# Mutating a nanobody against a GNAT family acetyltransferase

An exposed protein surface that mixes aromatic rings, charged side chains and strand backbone poses a chemical problem: a binder must cover the rings without burying polar groups that lack partners. Here the surface belongs to a GNAT family acetyltransferase from Lachnospiraceae, and the binder is a nanobody. All structures and binding outcomes are computed, not measured.

Target sequence: MVIERSWFYHLDHYEYGEAFYGSFRSVYYRLGVEPLKNMHWIPVDEREPHTLRAYVWKGPKAFSTTNEEKSFRDFPYTEEGLEEAVRWIDSQCEDAPPLKLMDE

Starting nanobody: QLQLQESGPGLVKPSETLSLTCTVSGGSVSSDKYFWGWIRQPPGKGLEWIGHILRGENTFYNPSLENRVTISVDTSKNQFSLKLSSVTAADTAVYYCARSELGNGDYDHRGQGTLVTVSS

Predicted complex (target, then binder):
């Protein structure tokens, strides 16, 4: 296990539309509400359908600029779904090769 | 006692890469316990978190900067480093290296800081 649940935001924080970003070796990841937007001020029973979405891609480029394919999975917006999302990210990092740095 | 010391050029040209090194004494950058990070304070503004690294291999970057940031560890020199590419005048700031046990921006030690000016 190389990705720990304790690093990630509490569930309620994701409703602000802030995603959590990190990396392990060559694997980069992002976890956020999907669609990624601030829904905090919307009453719970009026919110549009949404999930927790985890992305992984090969670094070192950022989510918005990478040319690498982004894999993703959706999870229920619940405490259990959040734990599942973190476990999935961990599984994607388990065999990650070292990051090959560009010219220094 | 733990000490953190920033080093690197104080002047960087626009579009180039800002490169800083933090030398750690009285502790180990290879510790499993600590996040090793960089923060900065632009003139007249508050502190901005840049990113940190755990166990030399887990990196966490401020998403507004992540396209341009690389943090790495050199365990043989007991150092960790910041590279910030494609700098502009907005990157002029005092840069600090720092240590955190929790990885939540709650730094228990910080260097003195080094001013980096981005100027043509």
């Amino acid at each position: 296990m190389v990705i720990e649940r304790s690093w990630f935001y509490h569930l309620d924080h994701y409703e602000y539309g802030e995603a959590f970003y990190g990396s392990f070796r060559s694997v980069y990841y992002r976890l956020g509400v999907e669609p990624l937007k601030n829904m905090h001020w919307i009453p719970v029973d009026e919110r549009e359908p949404h999930t927790l979405r985890a992305y992984v891609w090969k670094g070192p480029k950022a989510f918005s600029t990478t040319n690498e394919e982004k894999s993703f999975r959706d999870f229920p917006y619940t405490e259990e779904g959040l734990e599942e999302a973190v476990r999935w990210i961990d599984s994607q990092c388990e065999d990650a090769p070292p990051l090959k740095l560009m010219d220094e | 006692q733990l000490q953190l010391q920033e080093s690197g050029p104080g002047l960087v040209k626009p579009s180039e890469t800002l490169s800083l090194t933090c030398t750690v004494s009285g502790g180990s950058v290879s510790s499993d316990k600590y996040f090793w990070g960089w923060i900065r304070q632009p003139p007249g503004k508050g502190l901005e978190w840049i990113g940190h690294i755990l166990r030399g291999e887990n990196t966490f970057y401020n998403p507004s900067l992540e396209n341009r940031v690389t943090i790495s560890v050199d365990t043989s020199k007991n150092q960790f480093s910041l590279k910030l590419s494609s700098v502009t005048a907005a990157d002029t700031a005092v840069y600090y290296c720092a240590r955190s046990e929790l990885g939540n921006g709650d730094y228990d030690h910080r260097g003195q800081g080094t001013l980096v000016t981005v100027s043509s």

Numbering is sequential along each chain and follows no antibody scheme. In the starting model, the nanobody's CDR2 lies against target Trp7, Phe20 and the stretch from Ser23 to Arg25. Each variant is made from the best design so far, the incumbent, and its mutations are carried forward only if it outperforms that design.

## Asn58Asp

Asn58 in CDR2, which rests against target Trp7, becomes aspartate. Predicted binding deteriorates sharply versus the incumbent, and no reliable pose emerges. Since the shape scarcely changes, the likely cause is a negative charge in aromatic surroundings.

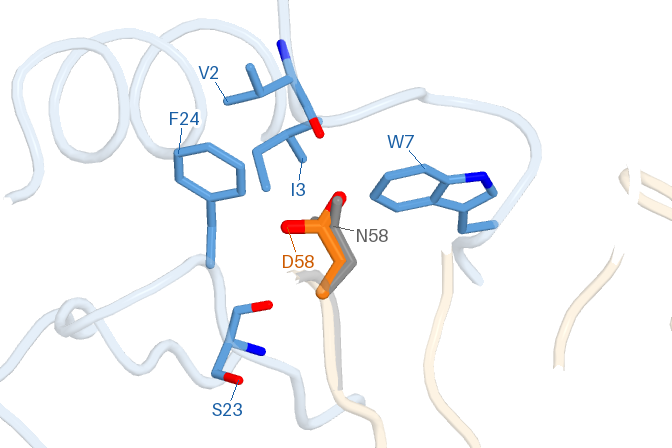
Asn58Asp laid onto the earlier pose, with the old side chain gray, the new one orange and target residues, including Val2, Trp7 and Phe24, blue. The close-ups each come from a single predicted structure, whose polar contacts are dashed; the text goes by what most predictions agree on, which may be fewer bonds.

## Leu54Tyr + Arg55Leu

In CDR2, Leu54 touches target Trp7, and Arg55 forms a salt bridge with target Glu4. Should tyrosine and leucine replace them, the target is expected to be held more weakly. The pose is uncertain, and either added bulk or lost charge could be responsible.

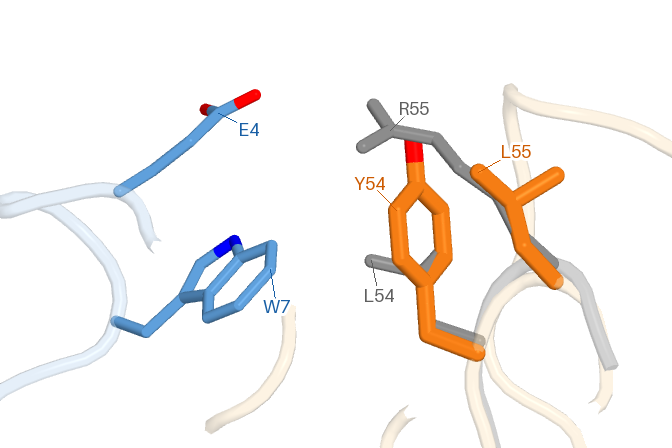
Leu54Tyr + Arg55Leu with target Glu4 and Trp7.

## Glu57Tyr + Thr59Lys

Glu57 in CDR2 meets target Phe24 and pairs with Arg25 through both charge and backbone, while Thr59 hydrogen-bonds to target Ser23. Once both are mutated, the binder is predicted to grip far more loosely. No dependable pose results; removing an acid and adding a base near target Arg25 plausibly creates repulsion.

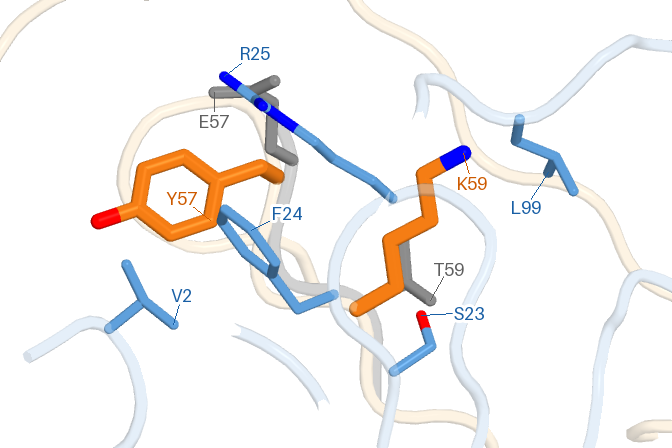
Glu57Tyr + Thr59Lys laid onto the earlier pose, with target Ser23, Phe24 and Arg25.

## Asn104Tyr

Asn104 in CDR3 has no persistent contact with the target. Grafting tyrosine onto the incumbent here loosens its modelled grip. The variant cannot be placed reliably, so contacts do not explain the loss.

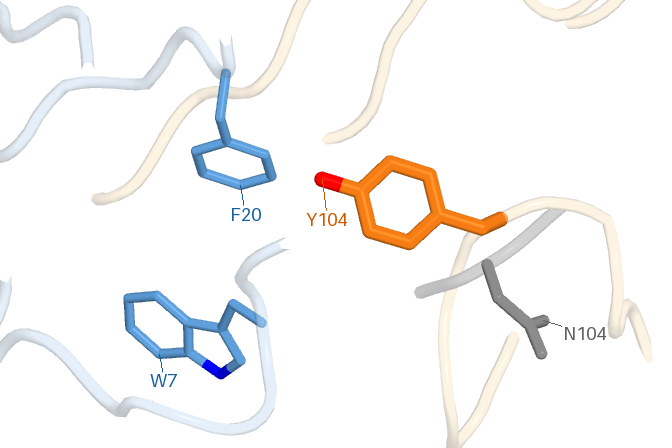
Asn104Tyr with target Trp7 and Phe20.

## Arg55Gly + Asn58Phe

Glycine replaces the arginine paired with target Glu4, and phenylalanine replaces the asparagine beside target Trp7. The predicted effect is weaker binding. With the pose unresolved, neither mutation can be singled out.

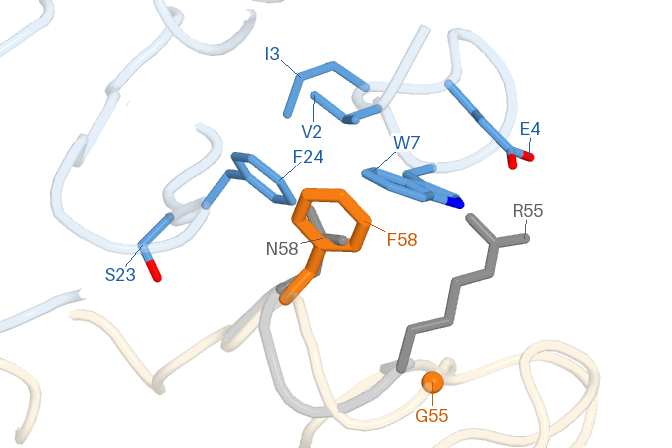
Arg55Gly + Asn58Phe laid onto the earlier pose, with target Glu4, Trp7 and Phe24.

## Asn58His

Asn58, in contact with target Trp7, now becomes histidine. Computed binding improves, and this variant becomes the incumbent. His58 nestles among target Val2, Trp7 and Phe24 and hydrogen-bonds to the Val2 backbone. Imidazole probably suits this niche by offering both a flat face and a polar edge.

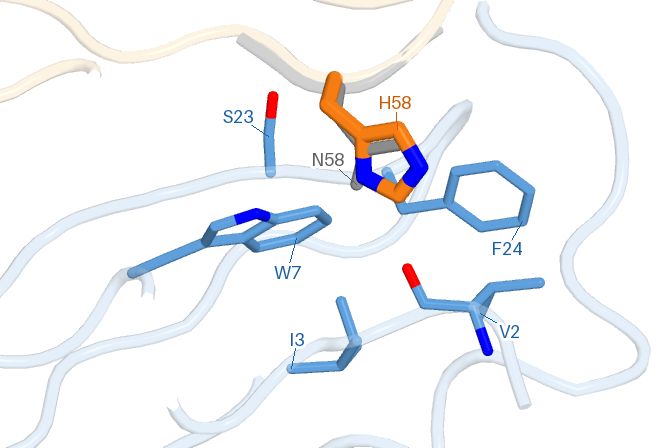
Asn58His with target Val2, Trp7 and Phe24.

## Glu57Asn + Phe60Glu

Glu57 pairs with target Arg25, and Phe60 in CDR2 covers target Trp7, Phe20 and Gly22. Should both mutations be adopted, the predicted hold on the target is far weaker. No trustworthy pose remains, plausibly because a salt bridge disappears while a carboxylate confronts aromatic rings.

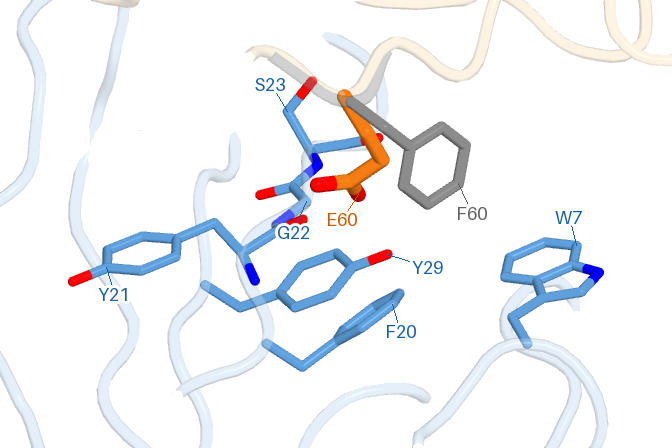
Phe60Glu laid onto the earlier pose, with target Trp7, Phe20 and Gly22.

## Gly103Pro + Asn104Tyr

Neither Gly103 nor Asn104 in CDR3 touches the target consistently. Once they become proline and tyrosine, the binder is expected to grip more tightly, and both mutations are kept. Pro103 meets target Trp7 and Phe20, Tyr104 meets target Tyr9 and Phe20, and the binder's Phe35 regains contact with Trp7. Asn104Tyr alone is unfavorable in the starting design, so proline may shape the loop to present the ring, although His58 is also now present.

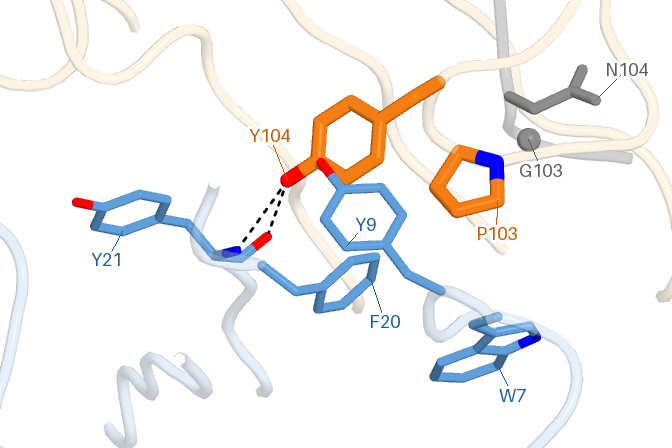
Gly103Pro + Asn104Tyr with target Trp7, Tyr9 and Phe20.

## Leu54Ile

Leu54 leans on target Trp7. Introducing its isomer loosens the incumbent's predicted grip. Ile54 still reaches Trp7, but the binder's Pro103 loses target Phe20, suggesting that branching nearer the backbone shifts the fit.

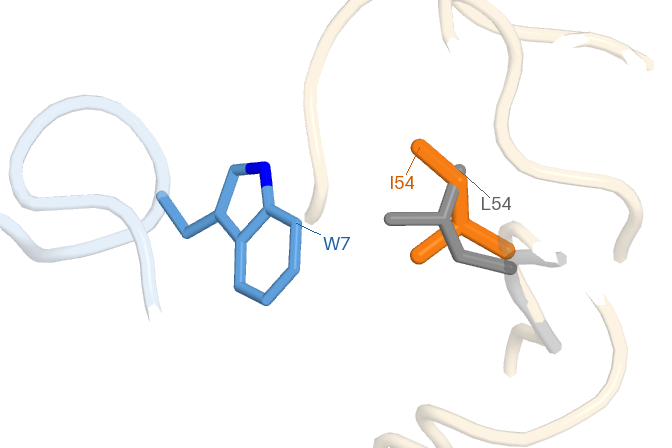
Leu54Ile with target Trp7.

## Leu54Trp + Glu57Val

Tryptophan replaces the leucine beside target Trp7, and valine replaces the glutamate against target Phe24 and Arg25. The expected effect is much weaker binding. The pose is unsettled; crowding and loss of the salt bridge are both possible causes.

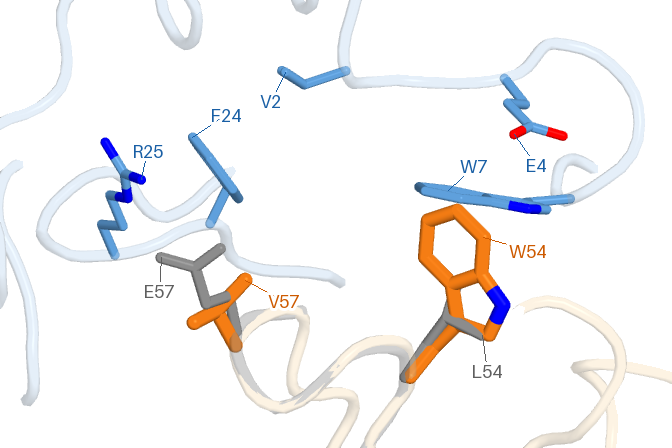
Leu54Trp + Glu57Val laid onto the earlier pose, with target Trp7, Phe24 and Arg25.

## His58Asn + Tyr104Asn

His58, among target Val2, Trp7 and Phe24, and Tyr104, against target Tyr9 and Phe20, revert to asparagine. Modelled binding deteriorates greatly. Asn58 retains only Trp7, Asn104 disengages, and the binder's Phe60 and Pro103 lose target Gly22 and Phe20, respectively. Proline apparently cannot sustain the interface without these rings.

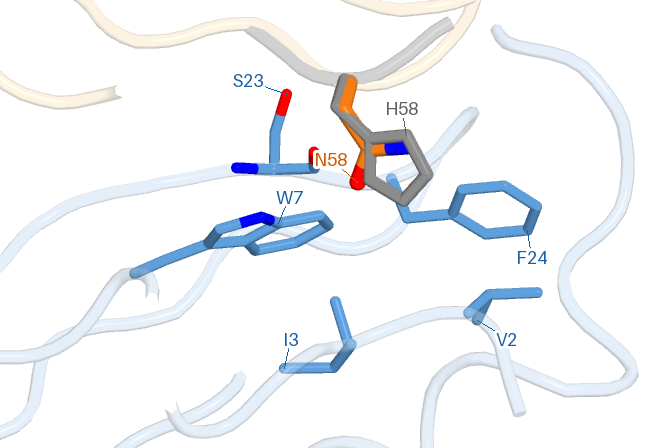
His58Asn with target Val2, Trp7 and Phe24.

## His58Phe + Pro103Gly

His58 bonds to target Val2, while Pro103 lies on target Trp7 and Phe20. Should phenylalanine and glycine replace them, the target is predicted to be held much more weakly. No clear pose emerges; a missing hydrogen bond and a more flexible loop could each contribute.

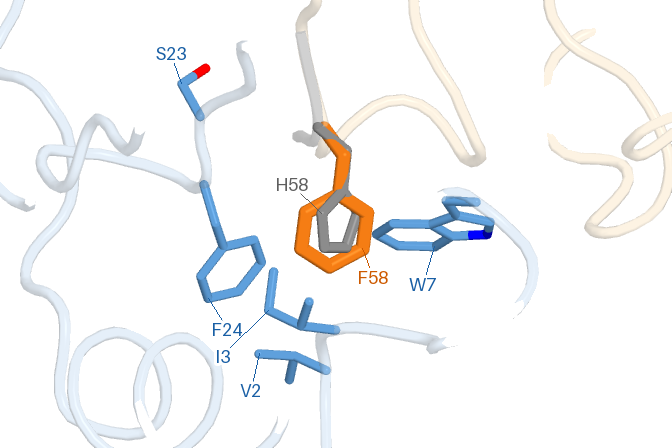
His58Phe laid onto the earlier pose, with target Val2, Trp7 and Phe24.

## Phe35Asp

Phe35 in CDR1 borders target Trp7. Once it becomes aspartate, the computed grip is looser than the incumbent's. Asp35 makes no lasting contact, and the binder's Pro103 leaves target Phe20, so the ring may help support CDR3.

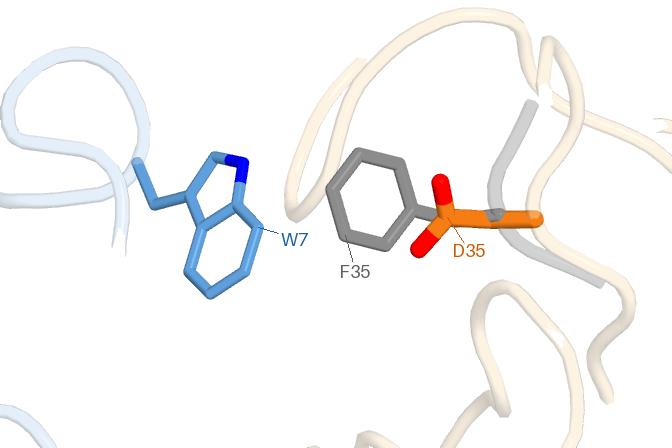
Phe35Asp with target Trp7.

## His58Phe + Thr59His

His58 and Thr59 hydrogen-bond to target Val2 and Ser23, respectively. Grafting phenylalanine and histidine onto these positions greatly loosens the predicted grip. The pose is doubtful, perhaps because larger side chains disturb both polar attachments.

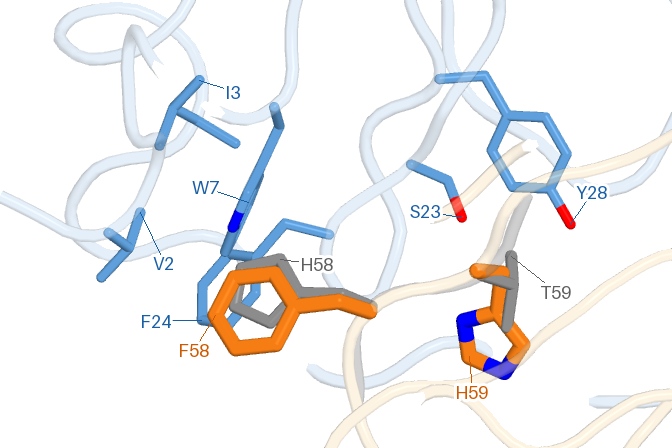
His58Phe + Thr59His with target Val2, Trp7, Ser23 and Phe24.

## His58Phe

Here only His58 changes, in its niche among target Val2, Trp7 and Phe24. The predicted effect is far weaker binding, with no credible pose. Phenylalanine is larger and its ring cannot supply the hydrogen bond, which suggests that aromaticity is insufficient. This mutation alone could account for the losses in both pairs containing His58Phe.

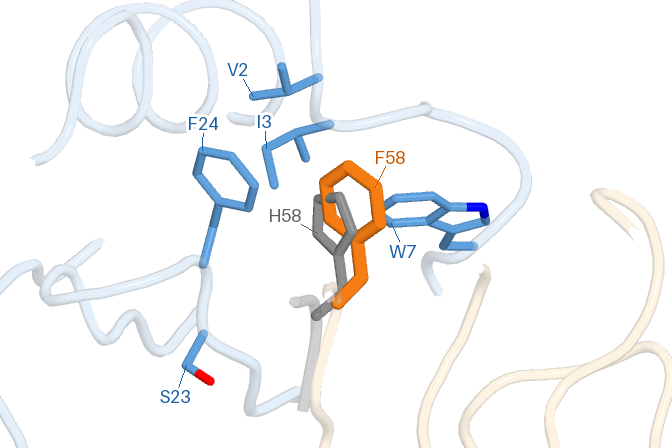
His58Phe with target Val2, Trp7 and Phe24.

## Phe35Tyr + Tyr104Pro

Phe35, beside target Trp7, gains a hydroxyl, while Tyr104, against target Tyr9 and Phe20, becomes proline. Expected binding deteriorates steeply, and the binder's placement is uncertain. Consecutive prolines may distort CDR3, but the lost aromatic ring or added hydroxyl could also matter.

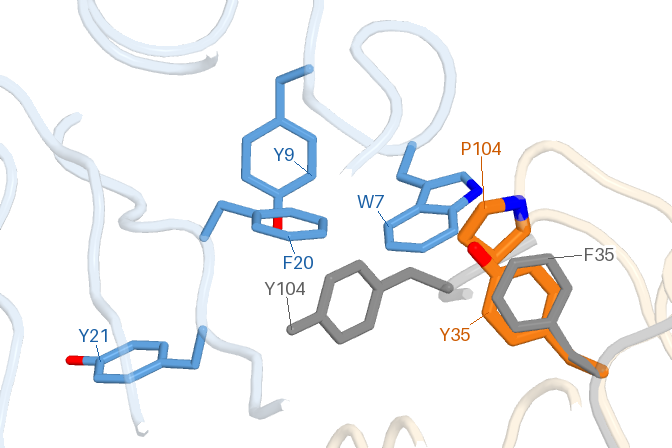
Phe35Tyr + Tyr104Pro laid onto the earlier pose, with target Trp7, Tyr9 and Phe20.

## His58Gly + Tyr104Arg

His58 contacts target Val2, Trp7 and Phe24, and Tyr104 covers target Tyr9 and Phe20. Should glycine and arginine be adopted, the modelled hold is far weaker. Gly58 only grazes target Ser23 and Phe24, Arg104 hydrogen-bonds to target Tyr9, and the binder's Arg55 loses target Glu4. The new bond seemingly cannot repay the lost packing.

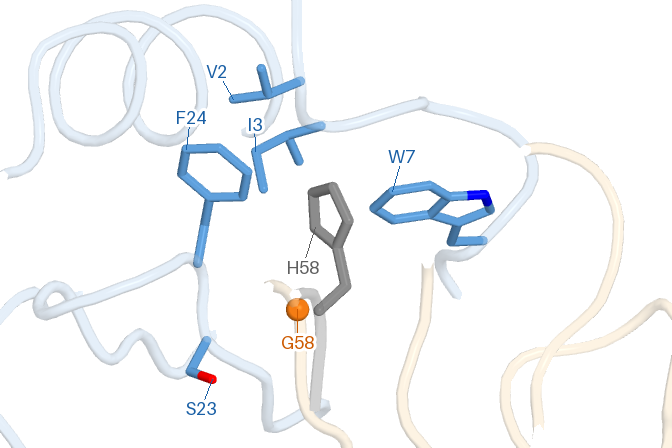
His58Gly with target Val2, Trp7, Ser23 and Phe24.

## Arg55Gly + Thr59Ile

Arg55 pairs with target Glu4, and Thr59 bonds to target Ser23 through backbone and side chain. Once they become glycine and isoleucine, the binder is predicted to grip more tightly, and both mutations are carried forward.

Gly55 makes no stable contact, and Ile59 keeps only the bond between backbones. The binder's Tyr61, however, now lies against target Tyr21 and Gly22 and forms a backbone bond with Tyr21. Meanwhile, binder residues Phe35, Phe60 and Asn67 lose contacts with target Trp7, Gly22 and Ala62, respectively. Longer strand pairing may outweigh these losses, though neither mutation can be credited alone.

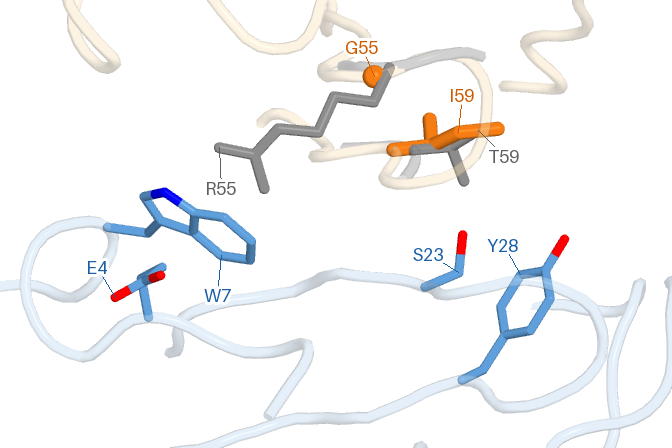
Arg55Gly + Thr59Ile with target Glu4, Trp7, Ser23 and Tyr28.

## Ile59Val

Ile59 pairs with target Ser23 through its backbone. Shortening it to valine leaves the predicted grip about unchanged, so the incumbent retains isoleucine. The backbone bond persists, and the binder's Pro103 picks up target Trp7. The extra carbon of isoleucine appears dispensable.

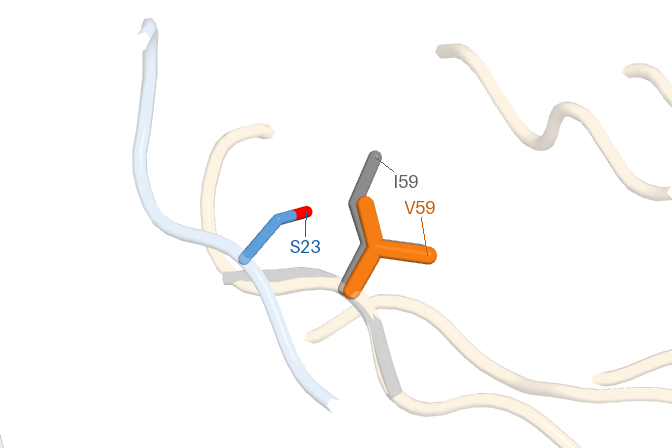
Ile59Val with target Ser23.

## Arg55Gly + Asn58His + Thr59Ile + Gly103Pro + Asn104Tyr

The best design overall carries these five mutations. Its interface is modelled with confidence, and it is predicted to bind far better than the starting nanobody.

Final nanobody: QLQLQESGPGLVKPSETLSLTCTVSGGSVSSDKYFWGWIRQPPGKGLEWIGHILGGEHIFYNPSLENRVTISVDTSKNQFSLKLSSVTAADTAVYYCARSELPYGDYDHRGQGTLVTVSS

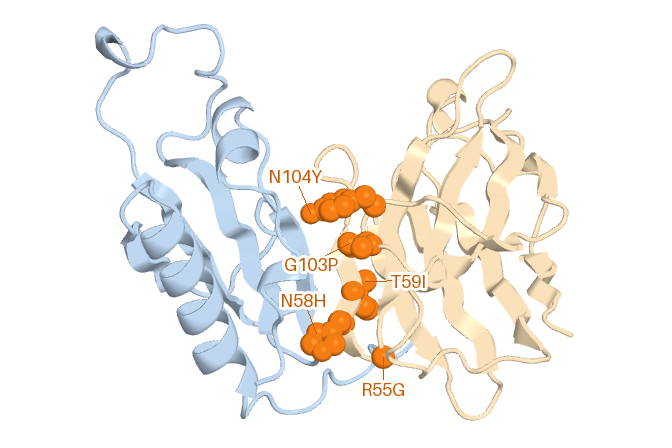
The whole final complex, with the target pale blue, the binder pale orange and the mutated side chains as orange spheres.

The predictions favor a CDR2 that pairs with the target strand, using the backbones of binder positions 59 and 61 to meet target Ser23 and Tyr21. Isoleucine or valine suits position 59, at least alongside Gly55, and the salt bridge to target Glu4 is then unnecessary. The binder's Leu54, His58 and Phe60 surround target Trp7, with position 58 best served by a compact ring that can also hydrogen-bond. Glu57 complements target Arg25, while framework Pro63 and Glu66 flank target Tyr21.

Pro103 and Tyr104 are favored together in CDR3, as is retaining Phe35 in CDR1, although none is among the steady contacts of the final model. The predictions disfavor aspartate at binder positions 35 or 58, phenylalanine at 58 and isoleucine at 54. On the less direct evidence of paired mutations, they also discourage large rings at 54, lysine or histidine at 59, and removal of the acid at 57 or the aromatic rings at 60 and 104.